Student: The target is an antibiotic biosynthesis monooxygenase from Gammaproteobacteria: MLTIIARPTVDPTQLEKVKAAMLELVMQSRQEEGCLFYELHQDKQQSNRFVFVETWQNKALWKQHMEGEAIRTFNEKISGAIIGFELQEMTKIA

The starting binder is a nanobody, numbered sequentially along its chain: QVQLVETGGGLVQPGGSLRLSCTASGFDDVIYEMTWYRQAPGKQRELVAVIASVFAYINYTDSVRGRFTISRDNTKNMVYLQMNSLKPEDTAVYYCNVNDSDSWGQGTQVTVSS

Here is the predicted structure of the unmutated complex.
Amino acid sequence: MLTIIARPTVDPTQLEKVKAAMLELVMQSRQEEGCLFYELHQDKQQSNRFVFVETWQNKALWKQHMEGEAIRTFNEKISGAIIGFELQEMTKIA
Amino acid sequence: QVQLVETGGGLVQPGGSLRLSCTASGFDDVIYEMTWYRQAPGKQRELVAVIASVFAYINYTDSVRGRFTISRDNTKNMVYLQMNSLKPEDTAVYYCNVNDSDSWGQGTQVTVSS
């Protein structure tokens, strides 16, 4: 099993557009083969900071997601609106 | 095994332009981030520009913002650095990196002198 933690920081002037696109991405990703868990969290103090928490069956299925239509469409919608980004591939240990 | 090959460096006058290229091969993993770094003689390697394949994220160190442009060819696993309005302080060996890994190529030398 593969855990993904992704932390985008959104341009505050485009927050509502990007949040709507992120919610659509969550709904589409949950339907994909190998997606076991897919959530979006918004920081309570800095509302333009978000965290995606994802669990995938394996890395090959996550690769299909990253190369897939949902990600491509999402990137087009939010182009230029992300001002920070981190991503970690993790193993669940507890 | 990951192999990174940087090309496009050279000698150029102040105010000139260069376009660097990086090819990543032997990489069987997801490439979600590509980064350009540079290292001047006697200095530590520093970040120059980053482009991510997710979130359409691009960023630059302040000293190159507005002068350098990072871009990616999704069909060829290639990343580019268009360097305009070059200054002597841009003189360095330029390296690319994938997913902030420990793998490095030989780099490409950029020399800006009058």

Tutor: Every structure and every change in binding here is a prediction, not a measurement.

Student: Is the V30I design predicted to bind less or more avidly than the starting one?

Tutor: About equally. In the binder's CDR1 loop, Val30 rests against Trp62, Lys63 and Met66 on a target helix. Isoleucine is one carbon larger but reaches no new residue, so valine stays.

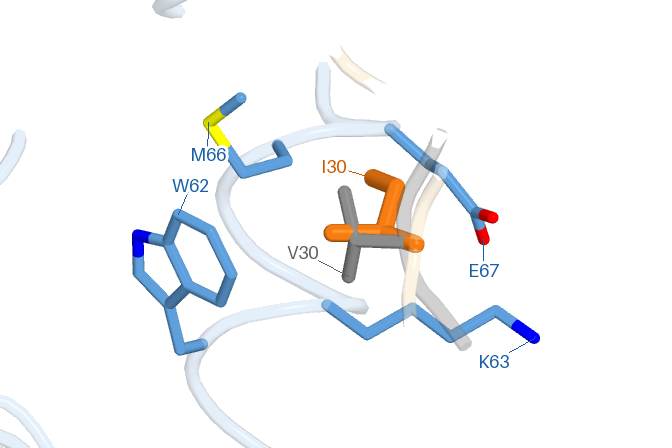
V30I beside target Trp62, Lys63 and Met66, with the old side chain gray, the new one orange and target residues blue. These views use one predicted model apiece and draw its polar contacts as dashes; the discussion ignores those that don't recur across predictions.

Student: True or false: with F55L, predicted binding falls below that of the starting design.

Tutor: True. Phe55, in the binder's CDR2, nestles among target Ala6, Pro8, Phe52, Phe74, Ile82 and Phe85, and its backbone hydrogen-bonds to target Asn75. With leucine, no reliable binding pose emerges. It is hydrophobic too, but probably fills this pocket less well than a flat ring.

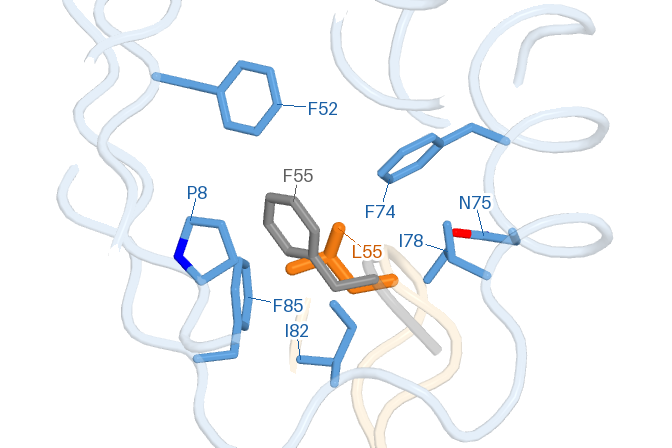
F55L with target Pro8, Phe52, Phe74, Ile82 and Phe85.

Student: Does Y32N retain less predicted affinity than the starting design?

Tutor: Yes, less. Tyr32 in CDR1 lies against target Trp62 and Leu87, whereas asparagine only grazes them, along with Met66 and Glu89. A short polar side chain seems a poor cover for this hydrophobic surface.

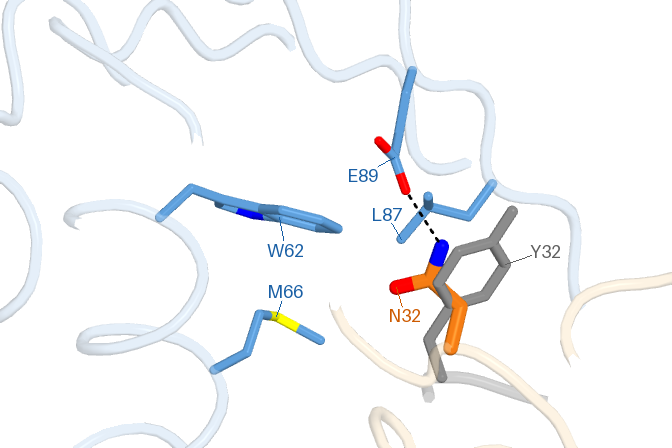
Y32N with target Trp62, Met66, Leu87 and Glu89.

Student: Should I expect weaker or stronger binding with F55S?

Tutor: Far weaker in the prediction, with no dependable pose. Small, polar serine would leave the pocket around binder Phe55 largely empty, which may explain why it fares worse than leucine.

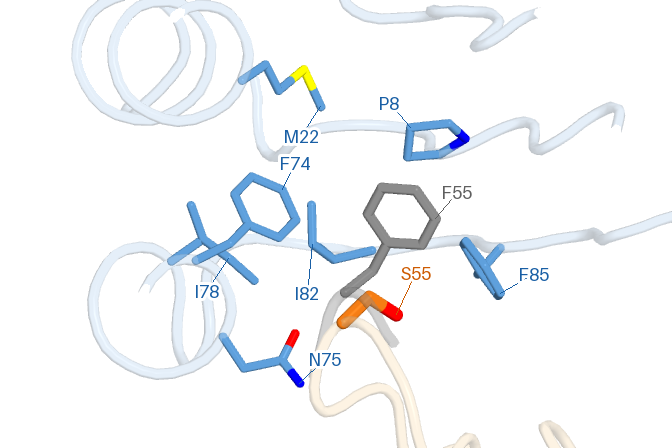
F55S with target Pro8, Phe74, Ile82 and Phe85.

Student: True or false: D28M lowers the predicted affinity.

Tutor: False; it is about the same. Neither aspartate nor methionine at this CDR1 position makes lasting contact with the target. Binder Val54 picks up target Ile71, to no evident benefit, and we keep the starting design.

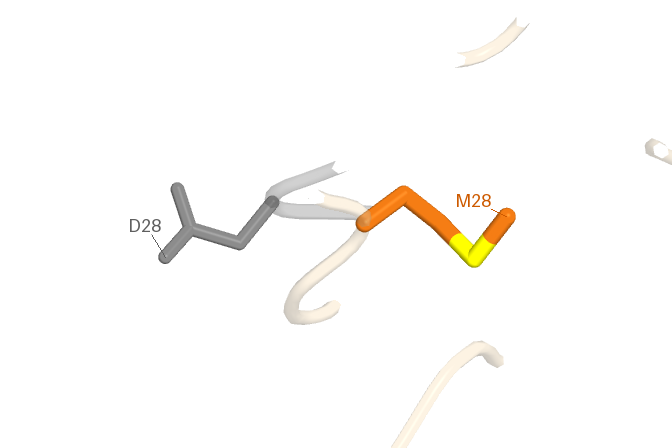
D28M, with no target residue close enough to be drawn.

Student: Does V30Y hold less computed affinity than the starting design?

Tutor: No, it holds more. Tyrosine keeps valine's contacts with target Trp62, Lys63 and Met66 and extends to Glu67, while binder Val54 gains target Leu87. The broad ring probably covers more of the helix, with a hydroxyl suited to its polar edge. This becomes the best design so far.

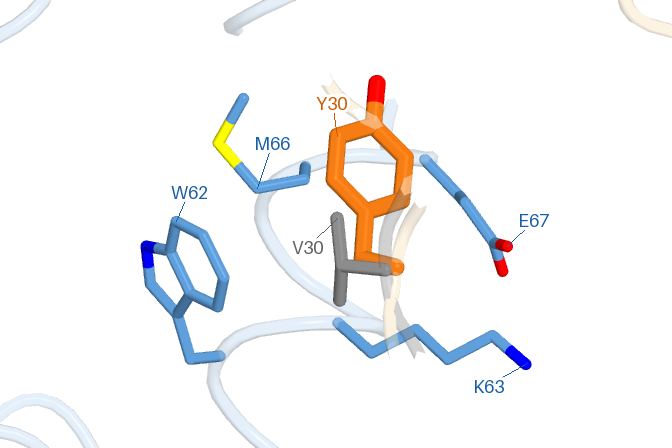
V30Y with target Trp62, Lys63, Met66 and Glu67.

Student: With Y57E added, is the modelled binding less or more avid?

Tutor: Far less avid. Tyr57 in CDR2 lies along target Ile82, Ile83, Gly84 and Phe85, where a loop runs into a strand. Glutamate yields no trustworthy pose, plausibly because it removes the ring and brings a charge to a nonpolar stretch.

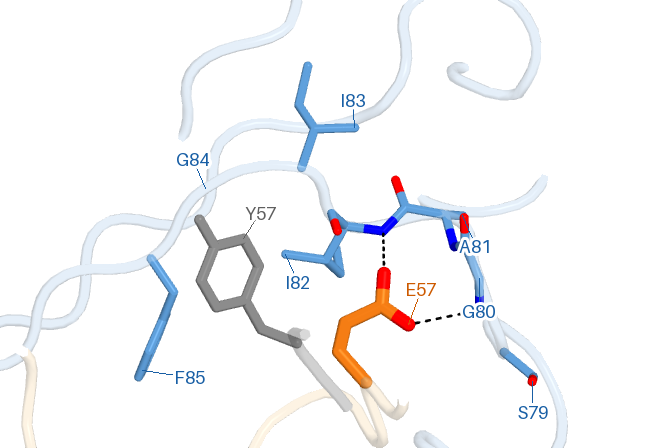
Y57E with target Ile82, Ile83, Gly84 and Phe85.

Student: True or false: with A56Y, the binder is predicted to fall behind the best design so far.

Tutor: False; it binds about as well. Ala56 in CDR2 touches target Ser79, and tyrosine adds Asn75. Elsewhere, binder Tyr32 gains target Glu89 and binder Phe55 trades target Ala6 for Ile78, while binder Val54 loses target Leu87. These shifts may cancel out, and alanine stays.

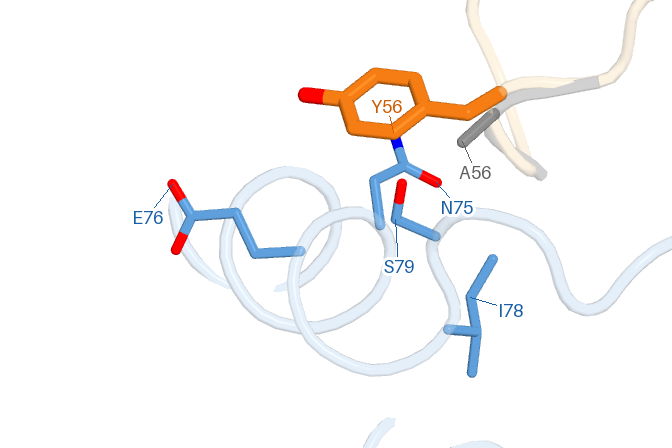
A56Y with target Asn75, Ile78 and Ser79.

Student: Is A52Q expected to retain less affinity than the best design so far?

Tutor: Yes, far less. Ala52 in CDR2 sits against target Phe85, and with glutamine the complex has no convincing pose. My inference is that the space suits a methyl group but not a longer, polar side chain.

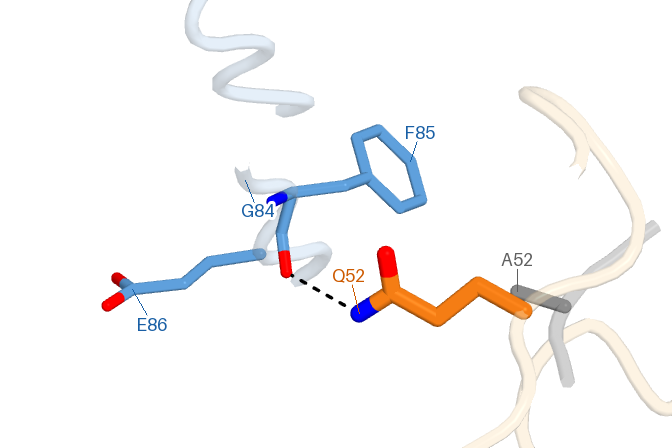
A52Q with target Gly84, Phe85 and Glu86.

Student: Does Y30G make the predicted binding looser or tighter?

Tutor: Looser. Binder Tyr30 spans target Trp62, Lys63, Met66 and Glu67, but glycine merely brushes Lys63. Binder Tyr32 gains contact with target Trp62 and a hydrogen bond to Glu89, and the backbone of binder Ala56 bonds to target Asn75. Apparently these cannot replace the lost ring.

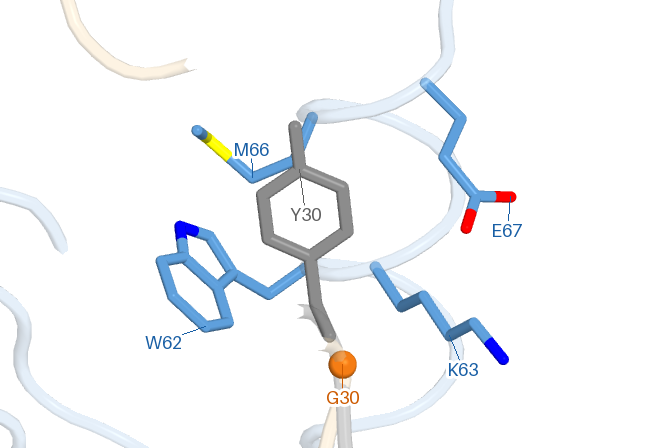
Y30G with target Trp62, Lys63, Met66 and Glu67.

Student: True or false: D29N is predicted to bind less well than the best design so far.

Tutor: False; it binds better. In CDR1, Asp29's salt bridge to target Lys59 becomes a hydrogen bond from asparagine, and binder Phe55 loses its backbone bond to target Asn75. Those changes do not explain a gain. However, Asp29 lies near target Glu89 in the starting design, so a neutral amide may relieve repulsion. D29N joins V30Y in the best design so far.

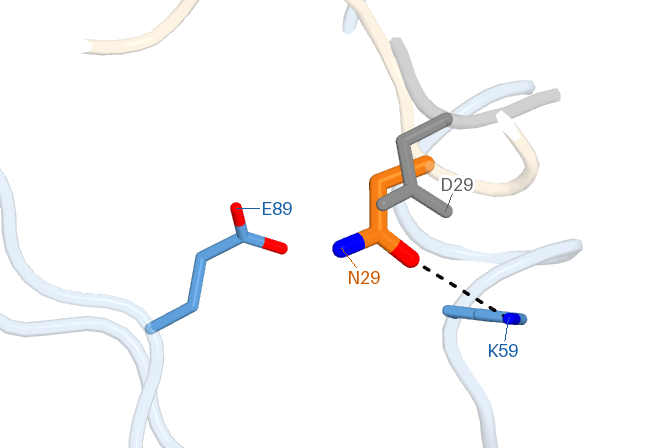
D29N with target Lys59 and Glu89.

Student: Does Y30K leave this design with less predicted affinity?

Tutor: Yes, far less, and no reliable pose remains. Lysine might seem a partner for target Glu67, but it gives up the ring against Trp62 and Met66 and would put a positive charge near Lys63. Since it fares worse than glycine does, the charge may be to blame.

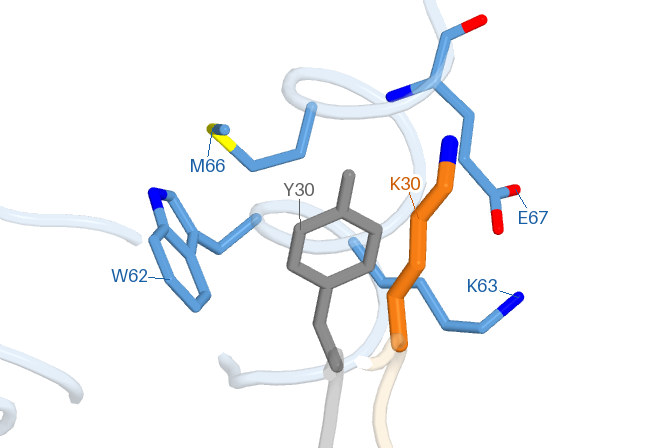
Y30K, laid onto the earlier design's pose, with target Trp62, Lys63, Met66 and Glu67.

Student: And going back with Y30V: is the computed binding less or more avid?

Tutor: Less avid. Valine still meets target Trp62, Lys63 and Met66 but falls short of Glu67. Binder Asn29 and Tyr32 gain packing against target Lys59 and Trp62, respectively, without making up the difference. Tyrosine's advantage thus holds with Asn29 present.

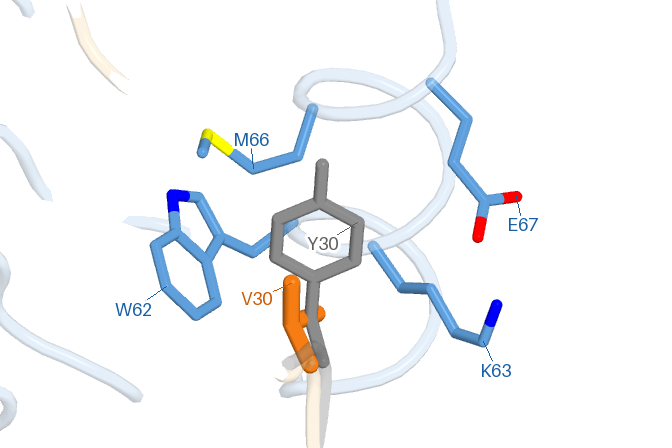
Y30V with target Trp62, Lys63, Met66 and Glu67.

Student: True or false: Y57F weakens the predicted binding.

Tutor: False; it is much the same. Phenylalanine covers the same target residues, Ile82 through Phe85, suggesting that the ring matters and the hydroxyl adds little. We keep tyrosine.

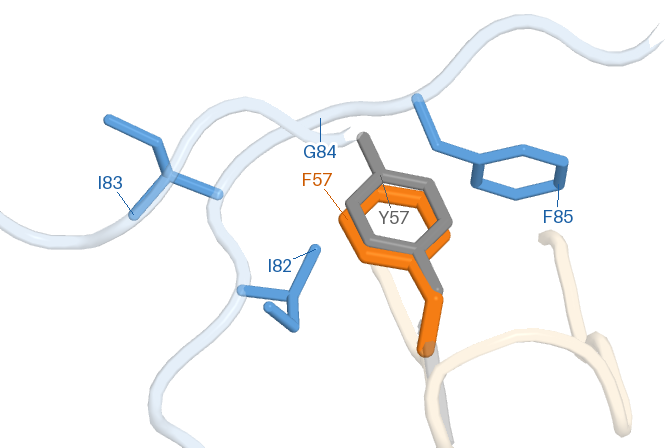
Y57F with target Ile82, Ile83, Gly84 and Phe85.

Student: Does F55E retain less modelled affinity than the best design so far?

Tutor: Yes, far less, with no credible pose. Binder Phe55 is surrounded by nonpolar target side chains, including Phe52, Phe74 and Phe85. Burying a carboxylate there would probably cost its bonds to water and offer little in return.

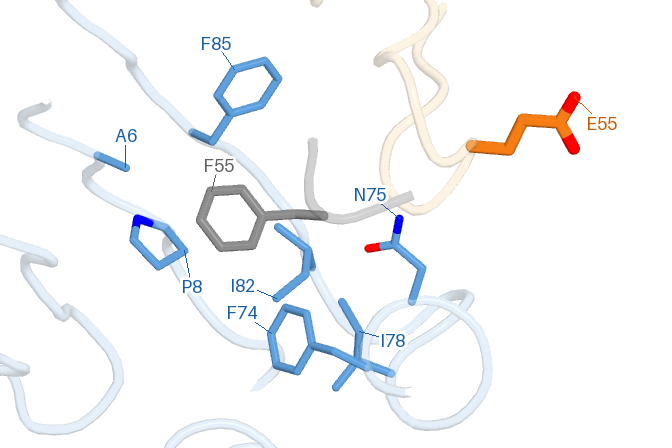
F55E, laid onto the earlier design's pose, with target Ala6, Pro8, Phe74, Ile82 and Phe85.

Student: Is S53R predicted to bind less or more avidly than the best design so far?

Tutor: Far less avidly. Ser53 in CDR2 hydrogen-bonds through its backbone to target Asn75. Arginine keeps that bond and adds a salt bridge to target Glu67, so the contacts do not explain the loss. Its bulk may be hard to accommodate, but that is a guess.

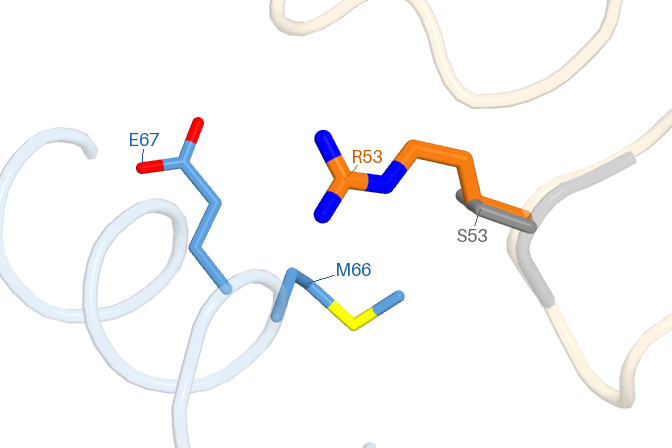
S53R with target Met66 and Glu67.

Student: True or false: with Y57T, the binder is no longer expected to match the best design so far.

Tutor: True; it binds far less well and has no dependable pose. Threonine is probably too short to cover target Ile82 through Phe85. As it is uncharged, losing the ring seems damaging enough without glutamate's charge.

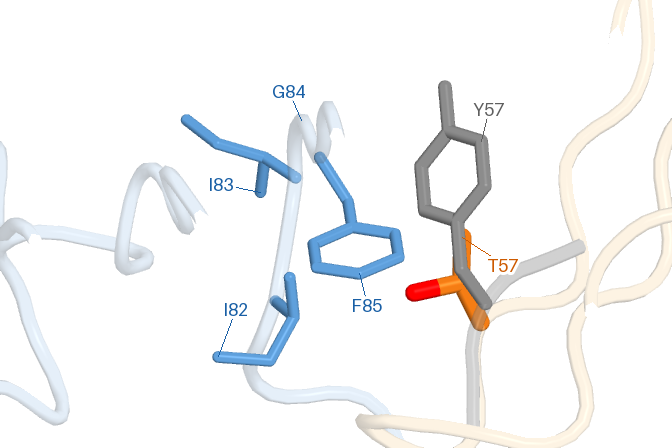
Y57T with target Ile82, Ile83, Gly84 and Phe85.

Student: Does E33K retain less predicted affinity than the best design so far?

Tutor: No, it holds more, and we keep it. Glu33 in CDR1 hardly reaches target Phe85, while lysine settles against it. Lysine's long hydrocarbon stem may suit the ring, and its positive charge may be more welcome than a carboxylate near an aromatic face.

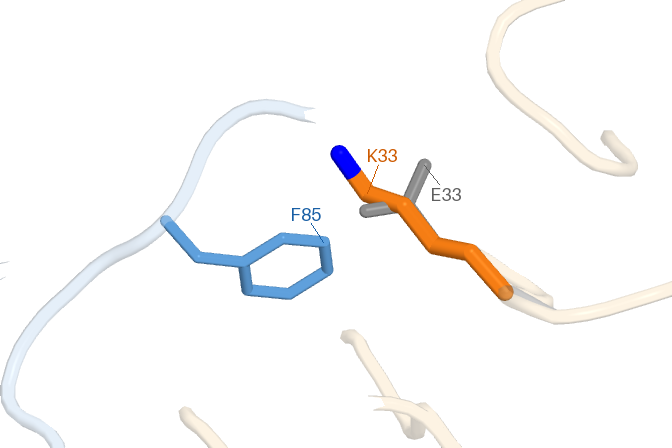
E33K with target Phe85.

Student: Which design is best overall?

Tutor: The one combining D29N, V30Y and E33K. It is predicted to bind far better than the starting design, with a confidently modelled interface. Its sequence is: QVQLVETGGGLVQPGGSLRLSCTASGFDNYIYKMTWYRQAPGKQRELVAVIASVFAYINYTDSVRGRFTISRDNTKNMVYLQMNSLKPEDTAVYYCNVNDSDSWGQGTQVTVSS

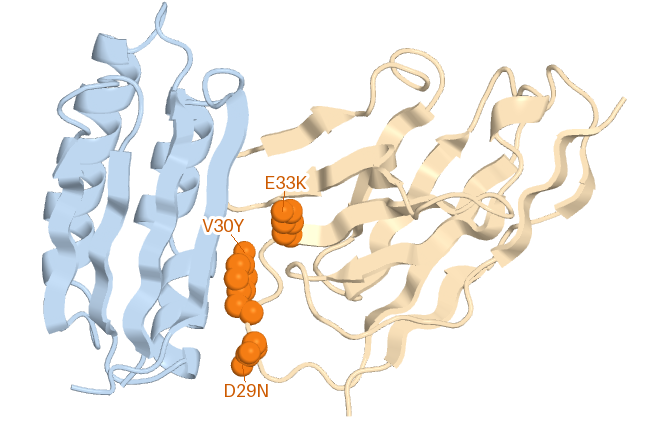
The whole final complex, with the target pale blue, the binder pale orange and the side chains that differ from the start as orange spheres.

Student: What does this target want from a binder?

Tutor: The predictions chiefly favor well-placed aromatic rings. Binder Phe55 fills the hydrophobic pocket, tyrosine or phenylalanine at 57 covers target Ile82 through Phe85, binder Tyr30 spans the helix from target Trp62 to Glu67, and binder Tyr32 lies against target Phe85 and Leu87.

Around these, they favor small residues at binder positions 52 and 53, neutral asparagine at 29 facing target Lys59, and lysine at 33 against target Phe85. Positions 28 and 56 each tolerate the substitution tried, without benefit.

They argue against shrinking the rings, putting glutamate at 55 or 57 or lysine at 30, and placing long polar side chains at 52 or 53, even when a new salt bridge is on offer.